# Side-chain edits to a minibinder against holo-[acyl-carrier-protein] synthase

The target was holo-[acyl-carrier-protein] synthase from *Thermodesulfovibrio yellowstonii*.

Target sequence: MIEGVGVDIVAVERIKKIYEKCGEKFLNKVFTEGEISYSFSHANPFPHLAARFAVKEAVIKALKKQKGLTLKNIEVRNNSDGSPEVKIPGFNKKIFISISHEKNYAVAFVVIT

Starting binder sequence: NILEDARDVVIYTLEIVEHKESSGFWKEIFEFFFDDVKEAIMDVFGSEDLVDRARDLMEYAESADGLIEFLESLIEEIEAR

Here is the predicted structure of the unmutated complex.
């Protein structure tokens, strides 16, 4: 039983441009410490930041509601096998995600059951 | 620095709204940043009228064009100070 579906695409260069203009102010508004740490553990953090942003936006599209929700609270974590998952405090429905990214773009698909 | 902090908030909000302009998702995205933009407006301008204009654009505008123009004008006014 699918309760929502969301898809989002984010240009990596858009995230990089915002970071270059605004620095950590933007990052701290949108991302958790864990998401920032994960992304910056890579040589190029921007595809990973873009992917996390795409997940957050896709979740919002799937839920259609924003009450009590922040972009930061929609957290992407990686399991020990490297697979991504979403955690939202107090949210008890199942969220399934798939992420793909390349040099220029990141895409996220979200299914809520 | 109050001016620089306000400028940055409006800049990254504008960039994100522009990125989502064609998707029809720009209202939902701006809503996440509205309180930050409101704070920036009050810190620099002290203008409830500007806050009300931002709110009206968020709630009632049919396209992102008005909001984009509004945010661009805020940046110009902040930078002029």
């Amino acid at each position: 039983m699918i309760e929502g579906v969301g898809v989002d695409i984010v240009a990596v260069e858009r995230i990089k441009k915002i970071y270059e203009k605004c620095g950590e102010k933007f990052l701290n508004k949108v991302f958790t410490e864990g998401e920032i740490s994960y992304s910056f553990s890579h040589a190029n953090p921007f595809p990973h930041l873009a992917a996390r942003f795409a997940v957050k936006e896709a979740v919002i599209k799937a839920l259609k509601k924003q009450k009590g929700l922040t972009l930061k609270n929609i957290e992407v974590r990686n399991n020990s096998d490297g697979s991504p998952e979403v955690k939202i405090p107090g949210f008890n429905k199942k969220i399934f995600i798939s992420i793909s990214h390349e040099k220029n773009y990141a895409v996220a698909f979200v299914v809520i059951t | 620095n109050i001016l620089e902090d306000a400028r940055d908030v409006v800049i990254y909000t504008l960039e994100i709204v522009e990125h989502k302009e064609s998707s029809g998702f720009w209202k939902e995205i701006f809503e996440f940043f509205f309180d930050d933009v409101k704070e920036a407006i009050m810190d620099v301008f002290g203008s409830e009228d500007l806050v009300d204009r931002a709110r009206d654009l968020m709630e009632y505008a049919e396209s992102a064009d008005g909001l984009i123009e509004f945010l661009e004008s805020l940046i110009e006014e902040i930078e002029a100070r």

All structures and binding effects described here came from computation rather than experiment.

## Round 1: I11→Y

The edit I11→Y, in binder helix 1, raised predicted affinity. Tyrosine lay against target K21 and C22, as isoleucine had. Nearby, binder R7 came up against K21 despite their like charges, and binder E15 lost its salt bridge to that lysine. The ring may have fitted this patch better than a branched side chain, although its unchanged partners left the cause uncertain. This design became the parent.

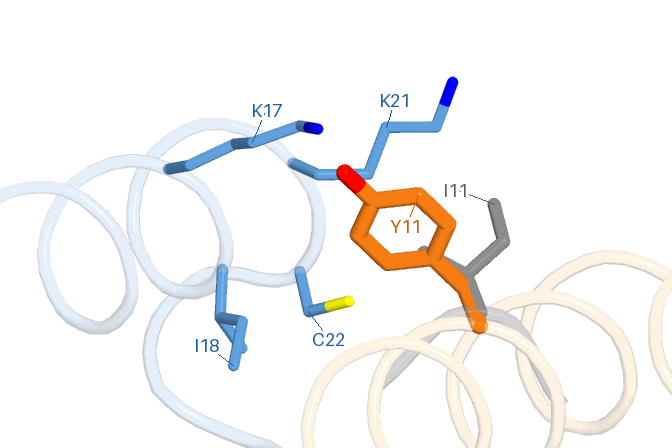
Binder I11→Y beside target K17, I18, K21 and C22, with the old side chain gray, the new one orange and target residues blue. Throughout, dashed lines are the polar contacts of just the one model drawn; the text follows the consensus of the predictions, so the two can differ.

## Round 2: F25→H

With F25→H in binder helix 2, predicted affinity fell. Phenylalanine had spanned target E57, I60 and K61, whereas histidine reached only K61. Binder H19 also lost its packing and hydrogen bond with target A11. The smaller, more polar ring was probably a poorer match for I60 and the hydrocarbon portions of its charged neighbours. The parent kept F25.

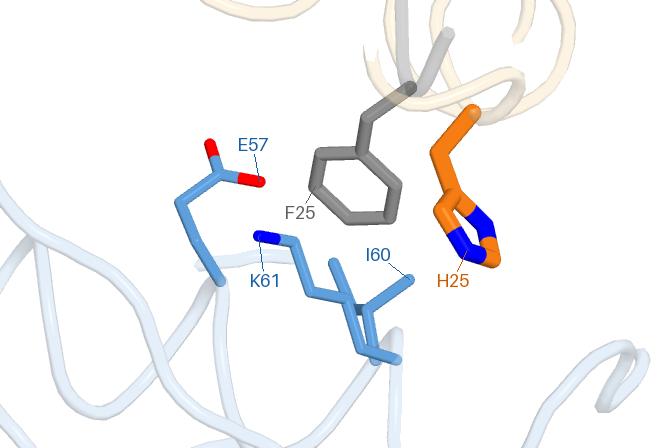
Binder F25→H with target E57, I60 and K61.

## Round 3: F33→E

The helix 2 edit F33→E came out far behind the parent in the prediction. Phenylalanine had rested on target K29, V30 and L71; the variant could not be placed reliably on the target, so its contacts were unknown. Glutamate can pair with lysine, but putting a charge in place of a ring beside valine and leucine probably cost much more than such pairing could return. The edit was dropped.

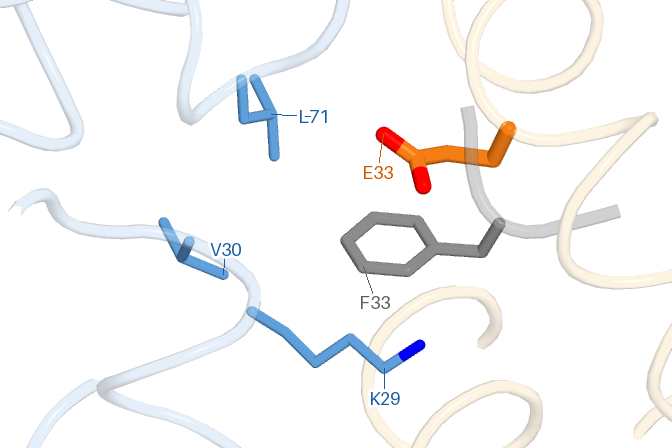
Binder F33→E with target K29, V30 and L71.

## Round 4: Y12→I

Y12→I, in helix 1, lowered predicted affinity. Tyrosine had touched target I18, C22, F26 and K29, of which isoleucine retained C22 and F26. Binder I16 also parted from F26, while binder E4 gained a salt bridge to target K25. The shorter side chain apparently could not cover the same stretch of surface, and Y12 was retained.

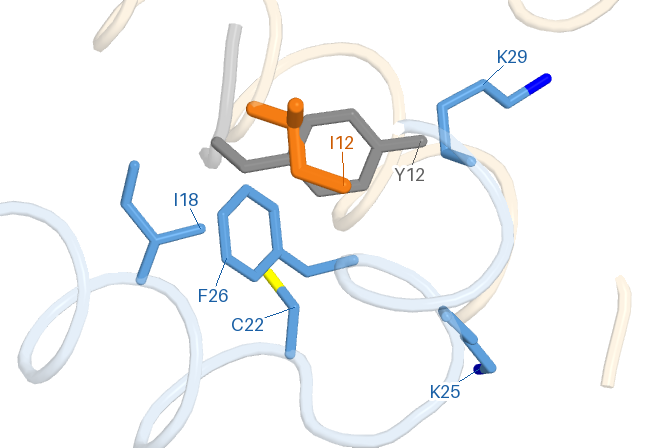
Binder Y12→I among target I18, C22, K25, F26 and K29.

## Round 5: H19→Q

After H19→Q in helix 1, predicted affinity rose sharply. Histidine had contacted target V10, A11 and R14 and hydrogen-bonded to the A11 backbone. Glutamine kept only V10 and R14, but binder E18 gained a salt bridge to R14 and binder I29 reached target L71. A slender, flexible amide may have let the surrounding interface settle more closely, though the contacts did not fully explain so large a gain. The new parent carried Y11 and Q19.

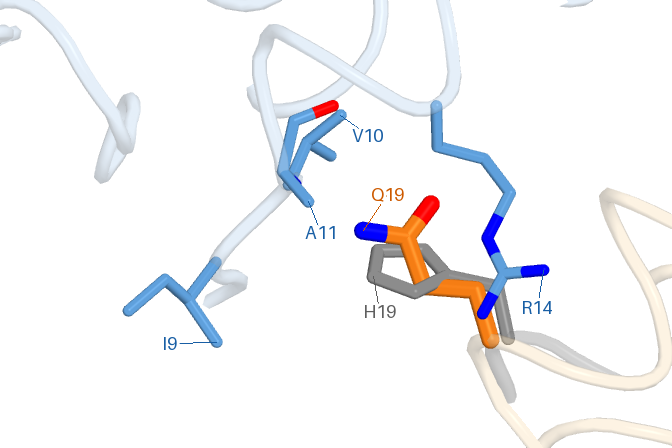
Binder H19→Q beside target I9, V10, A11 and R14.

## Round 6: F32→N

F32→N, in helix 2, came out behind in the prediction. Phenylalanine had covered target I60, T70 and L71. Asparagine touched only L71, forming a hydrogen bond to its backbone, and binder I16 and I29 lost contact with target F26 and L71, respectively. The new bond seemingly did not make up for the lost nonpolar packing. The parent was unchanged.

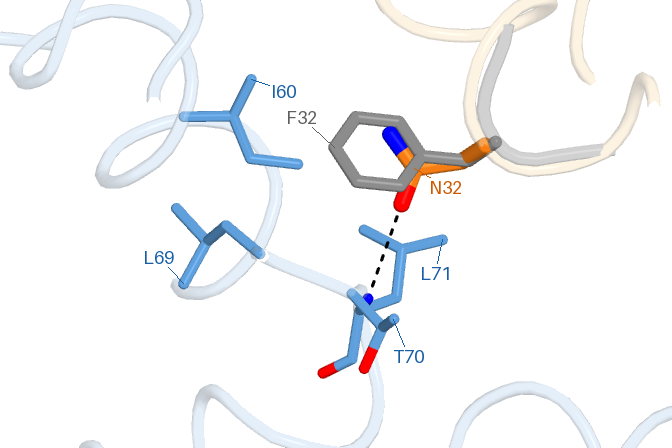
Binder F32→N with target I60, L69, T70 and L71.

## Round 7: F32→D and F33→E

Together, F32→D and F33→E in helix 2 produced a large fall in predicted affinity. The rings had covered target K29, V30, I60, T70 and L71, whereas aspartate found no lasting partner and glutamate only grazed K29. Adjacent carboxylates were probably ill suited to this largely nonpolar surface. F33→E alone had been very costly in round 3, so the share due to F32→D was unclear. Neither was kept.

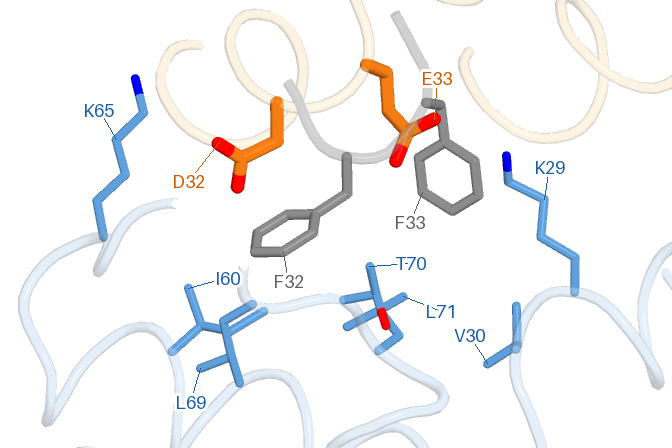
Binder F32→D and F33→E with target K29, V30, I60, K65, L69, T70 and L71.

## Round 8: D36→Y

When D36→Y was made in helix 2, predicted affinity fell. Aspartate had formed a salt bridge with target K29; tyrosine lay against that lysine but offered no opposite charge. Binder F32 additionally reached target L69. The charge pair appeared to be worth more than the added packing, and D36 stayed.

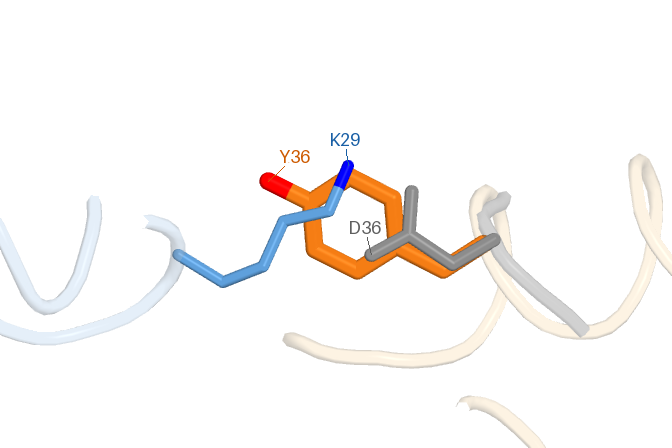
Binder D36→Y next to target K29.

## Round 9: Q19→W and F32→M

The combination of Q19→W in helix 1 and F32→M in helix 2 finished behind the parent in the prediction. Tryptophan gave up target V10, kept R14 and reached I15, I18 and F53, while binder E15 lost its packing and salt bridge with R14. Methionine retained target I60 and T70 but exchanged L71 for L69. The bulky indole may have displaced E15, although neither edit was tested alone. Both were discarded.

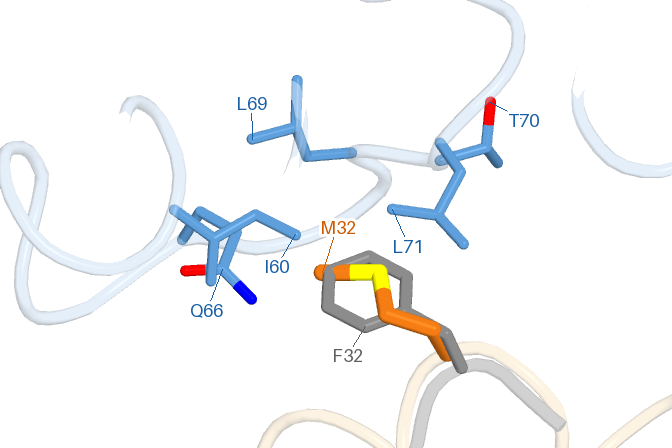
Binder F32→M with target I60, Q66, L69, T70 and L71.

## Round 10: I16→E and D36→T

With I16→E in helix 1 and D36→T in helix 2, predicted affinity fell steeply. In the parent, isoleucine had sat against target F26 and F53, and aspartate had paired with target K29. No dependable bound arrangement emerged for the variant. Burying a charge among aromatic rings and removing a salt bridge were both plausible costs, but they could not be separated. The parent stood.

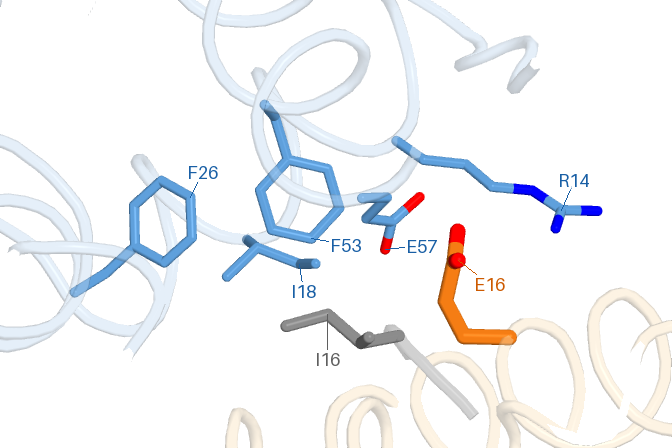
Binder I16→E with target R14, I18, F26, F53 and E57.

## Round 11: Q19→H and F32→D

Pairing Q19→H in helix 1 with F32→D in helix 2 lowered predicted affinity. Histidine kept target V10 and R14 and added a hydrogen bond to E57. Aspartate stayed on target T70 but traded packing against I60 and L71 for a salt bridge to K29 and backbone-mediated hydrogen bonds with K29 and L71. Because Q19→H reversed round 5, it could have accounted for the fall, leaving the effect of aspartate unresolved. Neither edit was carried forward.

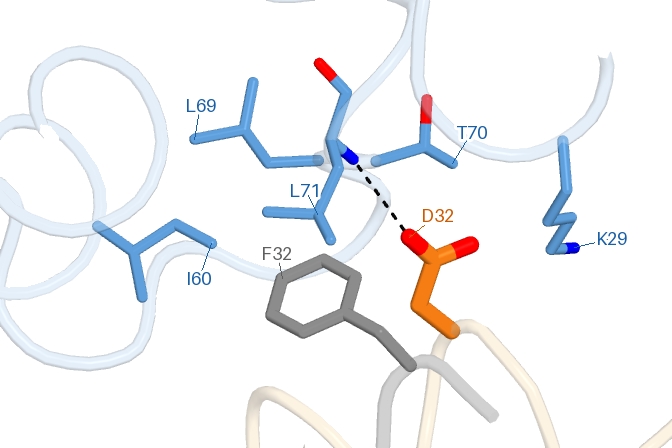
Binder F32→D beside target K29, I60, L69, T70 and L71.

## Round 12: E28→Y

E28→Y, in helix 2, left predicted affinity essentially level. Glutamate had made no persistent contact with the target, whereas tyrosine lay against target Q66 and formed a backbone-mediated hydrogen bond with it. Binder I29 meanwhile lost target L71. These changes may have cancelled, or the added contact may have been worth little. The parent kept E28.

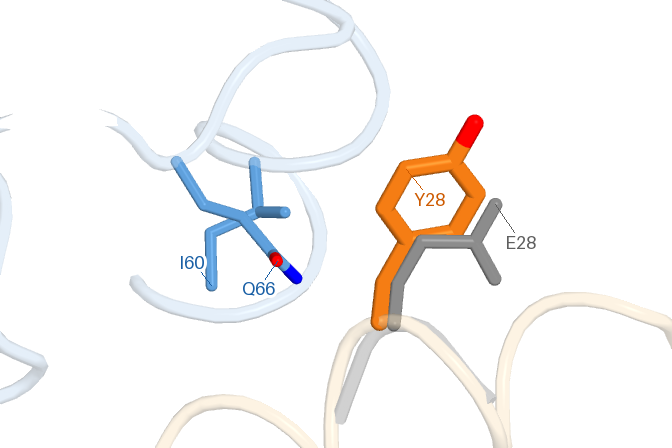
Binder E28→Y near target I60 and Q66.

## Round 13: D36→E and E79→Y

The design with D36→E in helix 2 and E79→Y in helix 4 came out behind in the prediction. E36 preserved the salt bridge to target K29 and added packing against it. Position 79 went from brushing target K21 to hydrogen-bonding with it, while binder R7 left that lysine. These contacts did not explain the fall or show which edit caused it. Both were set aside.

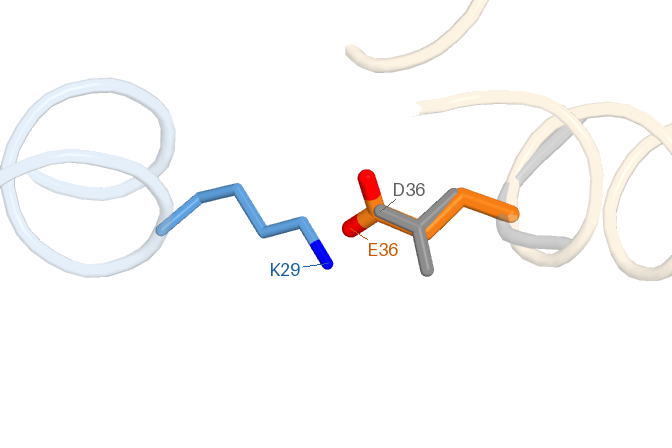
Binder D36→E next to target K29.

## Round 14: F33→Y

F33→Y, in helix 2, sent predicted affinity sharply down. Tyrosine retained target L71 but lost K29 and V30, although binder I16 and F32 gained target I18 and L69, respectively. Only a hydroxyl had been added. Taken with round 3, this suggested a snug site that tolerated a polar group poorly, even on an aromatic ring. F33 remained.

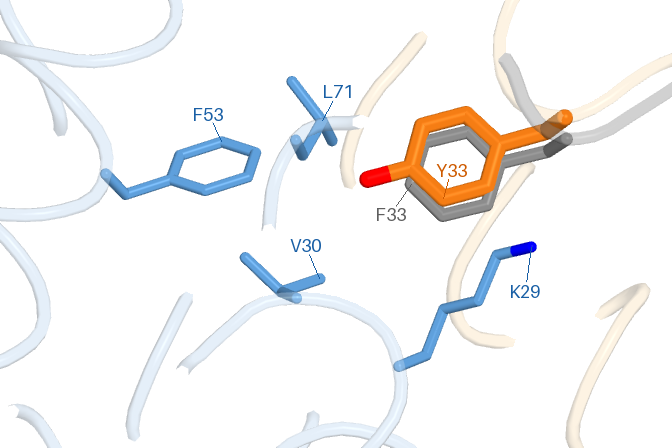
Binder F33→Y with target K29, V30, F53 and L71.

## Round 15: Y11→W

The helix 1 edit Y11→W fell behind the parent in the prediction. Tryptophan kept target K21 and C22 and extended to K17 and I18, and binder I16 also gained I18. The broader contact did not account for the result. With isoleucine and tryptophan both behind tyrosine, fit probably mattered more here than size. Y11 was kept.

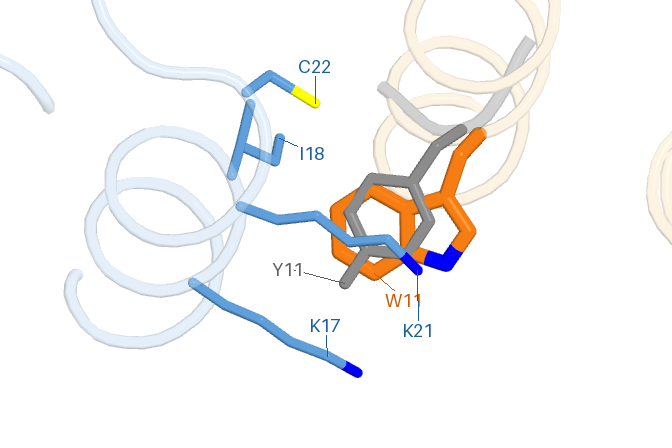
Binder Y11→W beside target K17, I18, K21 and C22.

## Round 16: D8→K and E18→L

The binder edits D8→K and E18→L, both in helix 1, came out ahead in the prediction. Lysine still lay against target C22 and K25 but lacked aspartate's salt bridge to K25. Leucine only skimmed target R14, with which glutamate had paired. Binder D5 switched from a salt bridge to packing with K25, binder Y12 also reached K25, and binder R7 moved away from target K21.

Added packing and relief of the R7–K21 repulsion may have outweighed the lost salt bridges, which often contribute little when exposed to water. Neither edit could be credited alone, and both entered the parent.

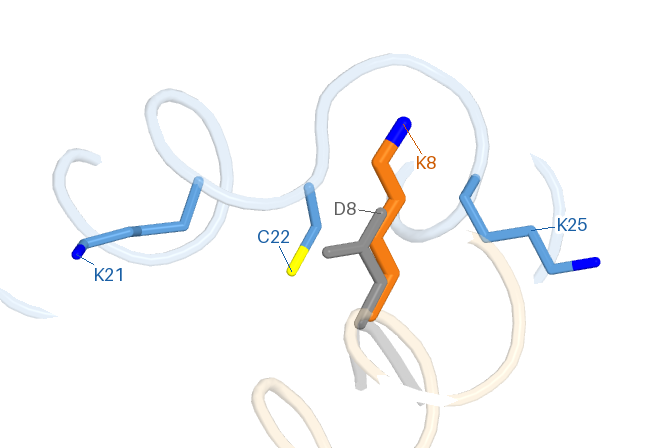
Binder D8→K with target K21, C22 and K25.

## Round 17: F25→Y

Following F25→Y in helix 2, predicted affinity fell. Like histidine in round 2, tyrosine kept target K61 but lost E57 and I60. Since a smaller and a larger ring behaved alike, their added polarity was a likelier cause than size alone. The edit was not adopted.

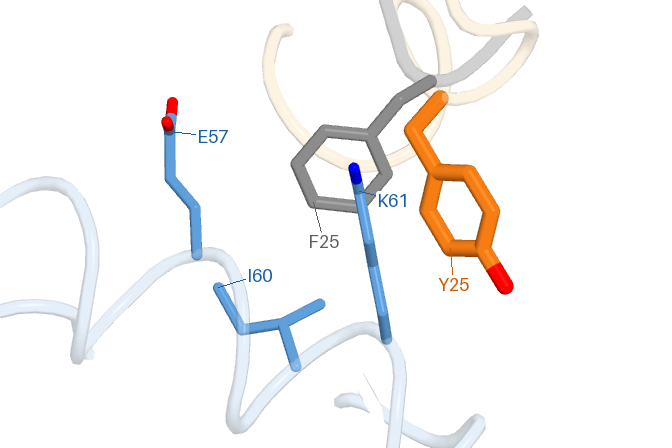
Binder F25→Y with target E57, I60 and K61.

## Final design

The best design came from round 16 and carried D8→K, I11→Y, E18→L and H19→Q. It came out far ahead of the starting binder in the prediction, with a confidently modelled interface.

Final binder sequence: NILEDARKVVYYTLEIVLQKESSGFWKEIFEFFFDDVKEAIMDVFGSEDLVDRARDLMEYAESADGLIEFLESLIEEIEAR

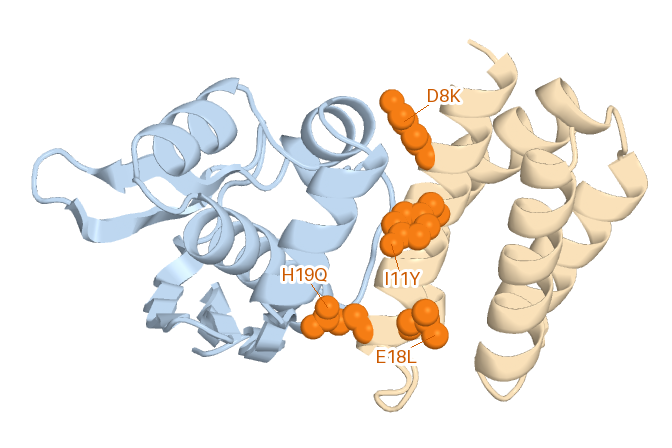
The whole final complex, with the target pale blue, the binder pale orange and side chains that differ from the start as orange spheres.

## What the target wants from a binder

On binder helix 2, the predictions favored phenylalanine at positions 25, 32 and 33, covering the surface around target V30, I60 and L71, with binder I29 alongside. Position 33 was especially sensitive. Aspartate at 36, paired with target K29, was preferred to tyrosine.

On binder helix 1, they favored tyrosine at 11 and 12 around target C22, and flexible, polar glutamine at 19 beside target V10 and R14. Lysine at 8 and leucine at 18 were favored as a pair. The final model also retained binder I16 against target F53, binder E15 paired with target R14, and binder K20 paired with target D8 and E57, although none of these was edited alone.

The changes to avoid, according to the predictions, were polar replacements for the helix 2 phenylalanines (even tyrosine at 25 or 33), a shorter branched side chain at 12 and a larger ring at 11. Extra contacts, hydrogen bonds or salt bridges were not by themselves a reliable sign of higher predicted affinity.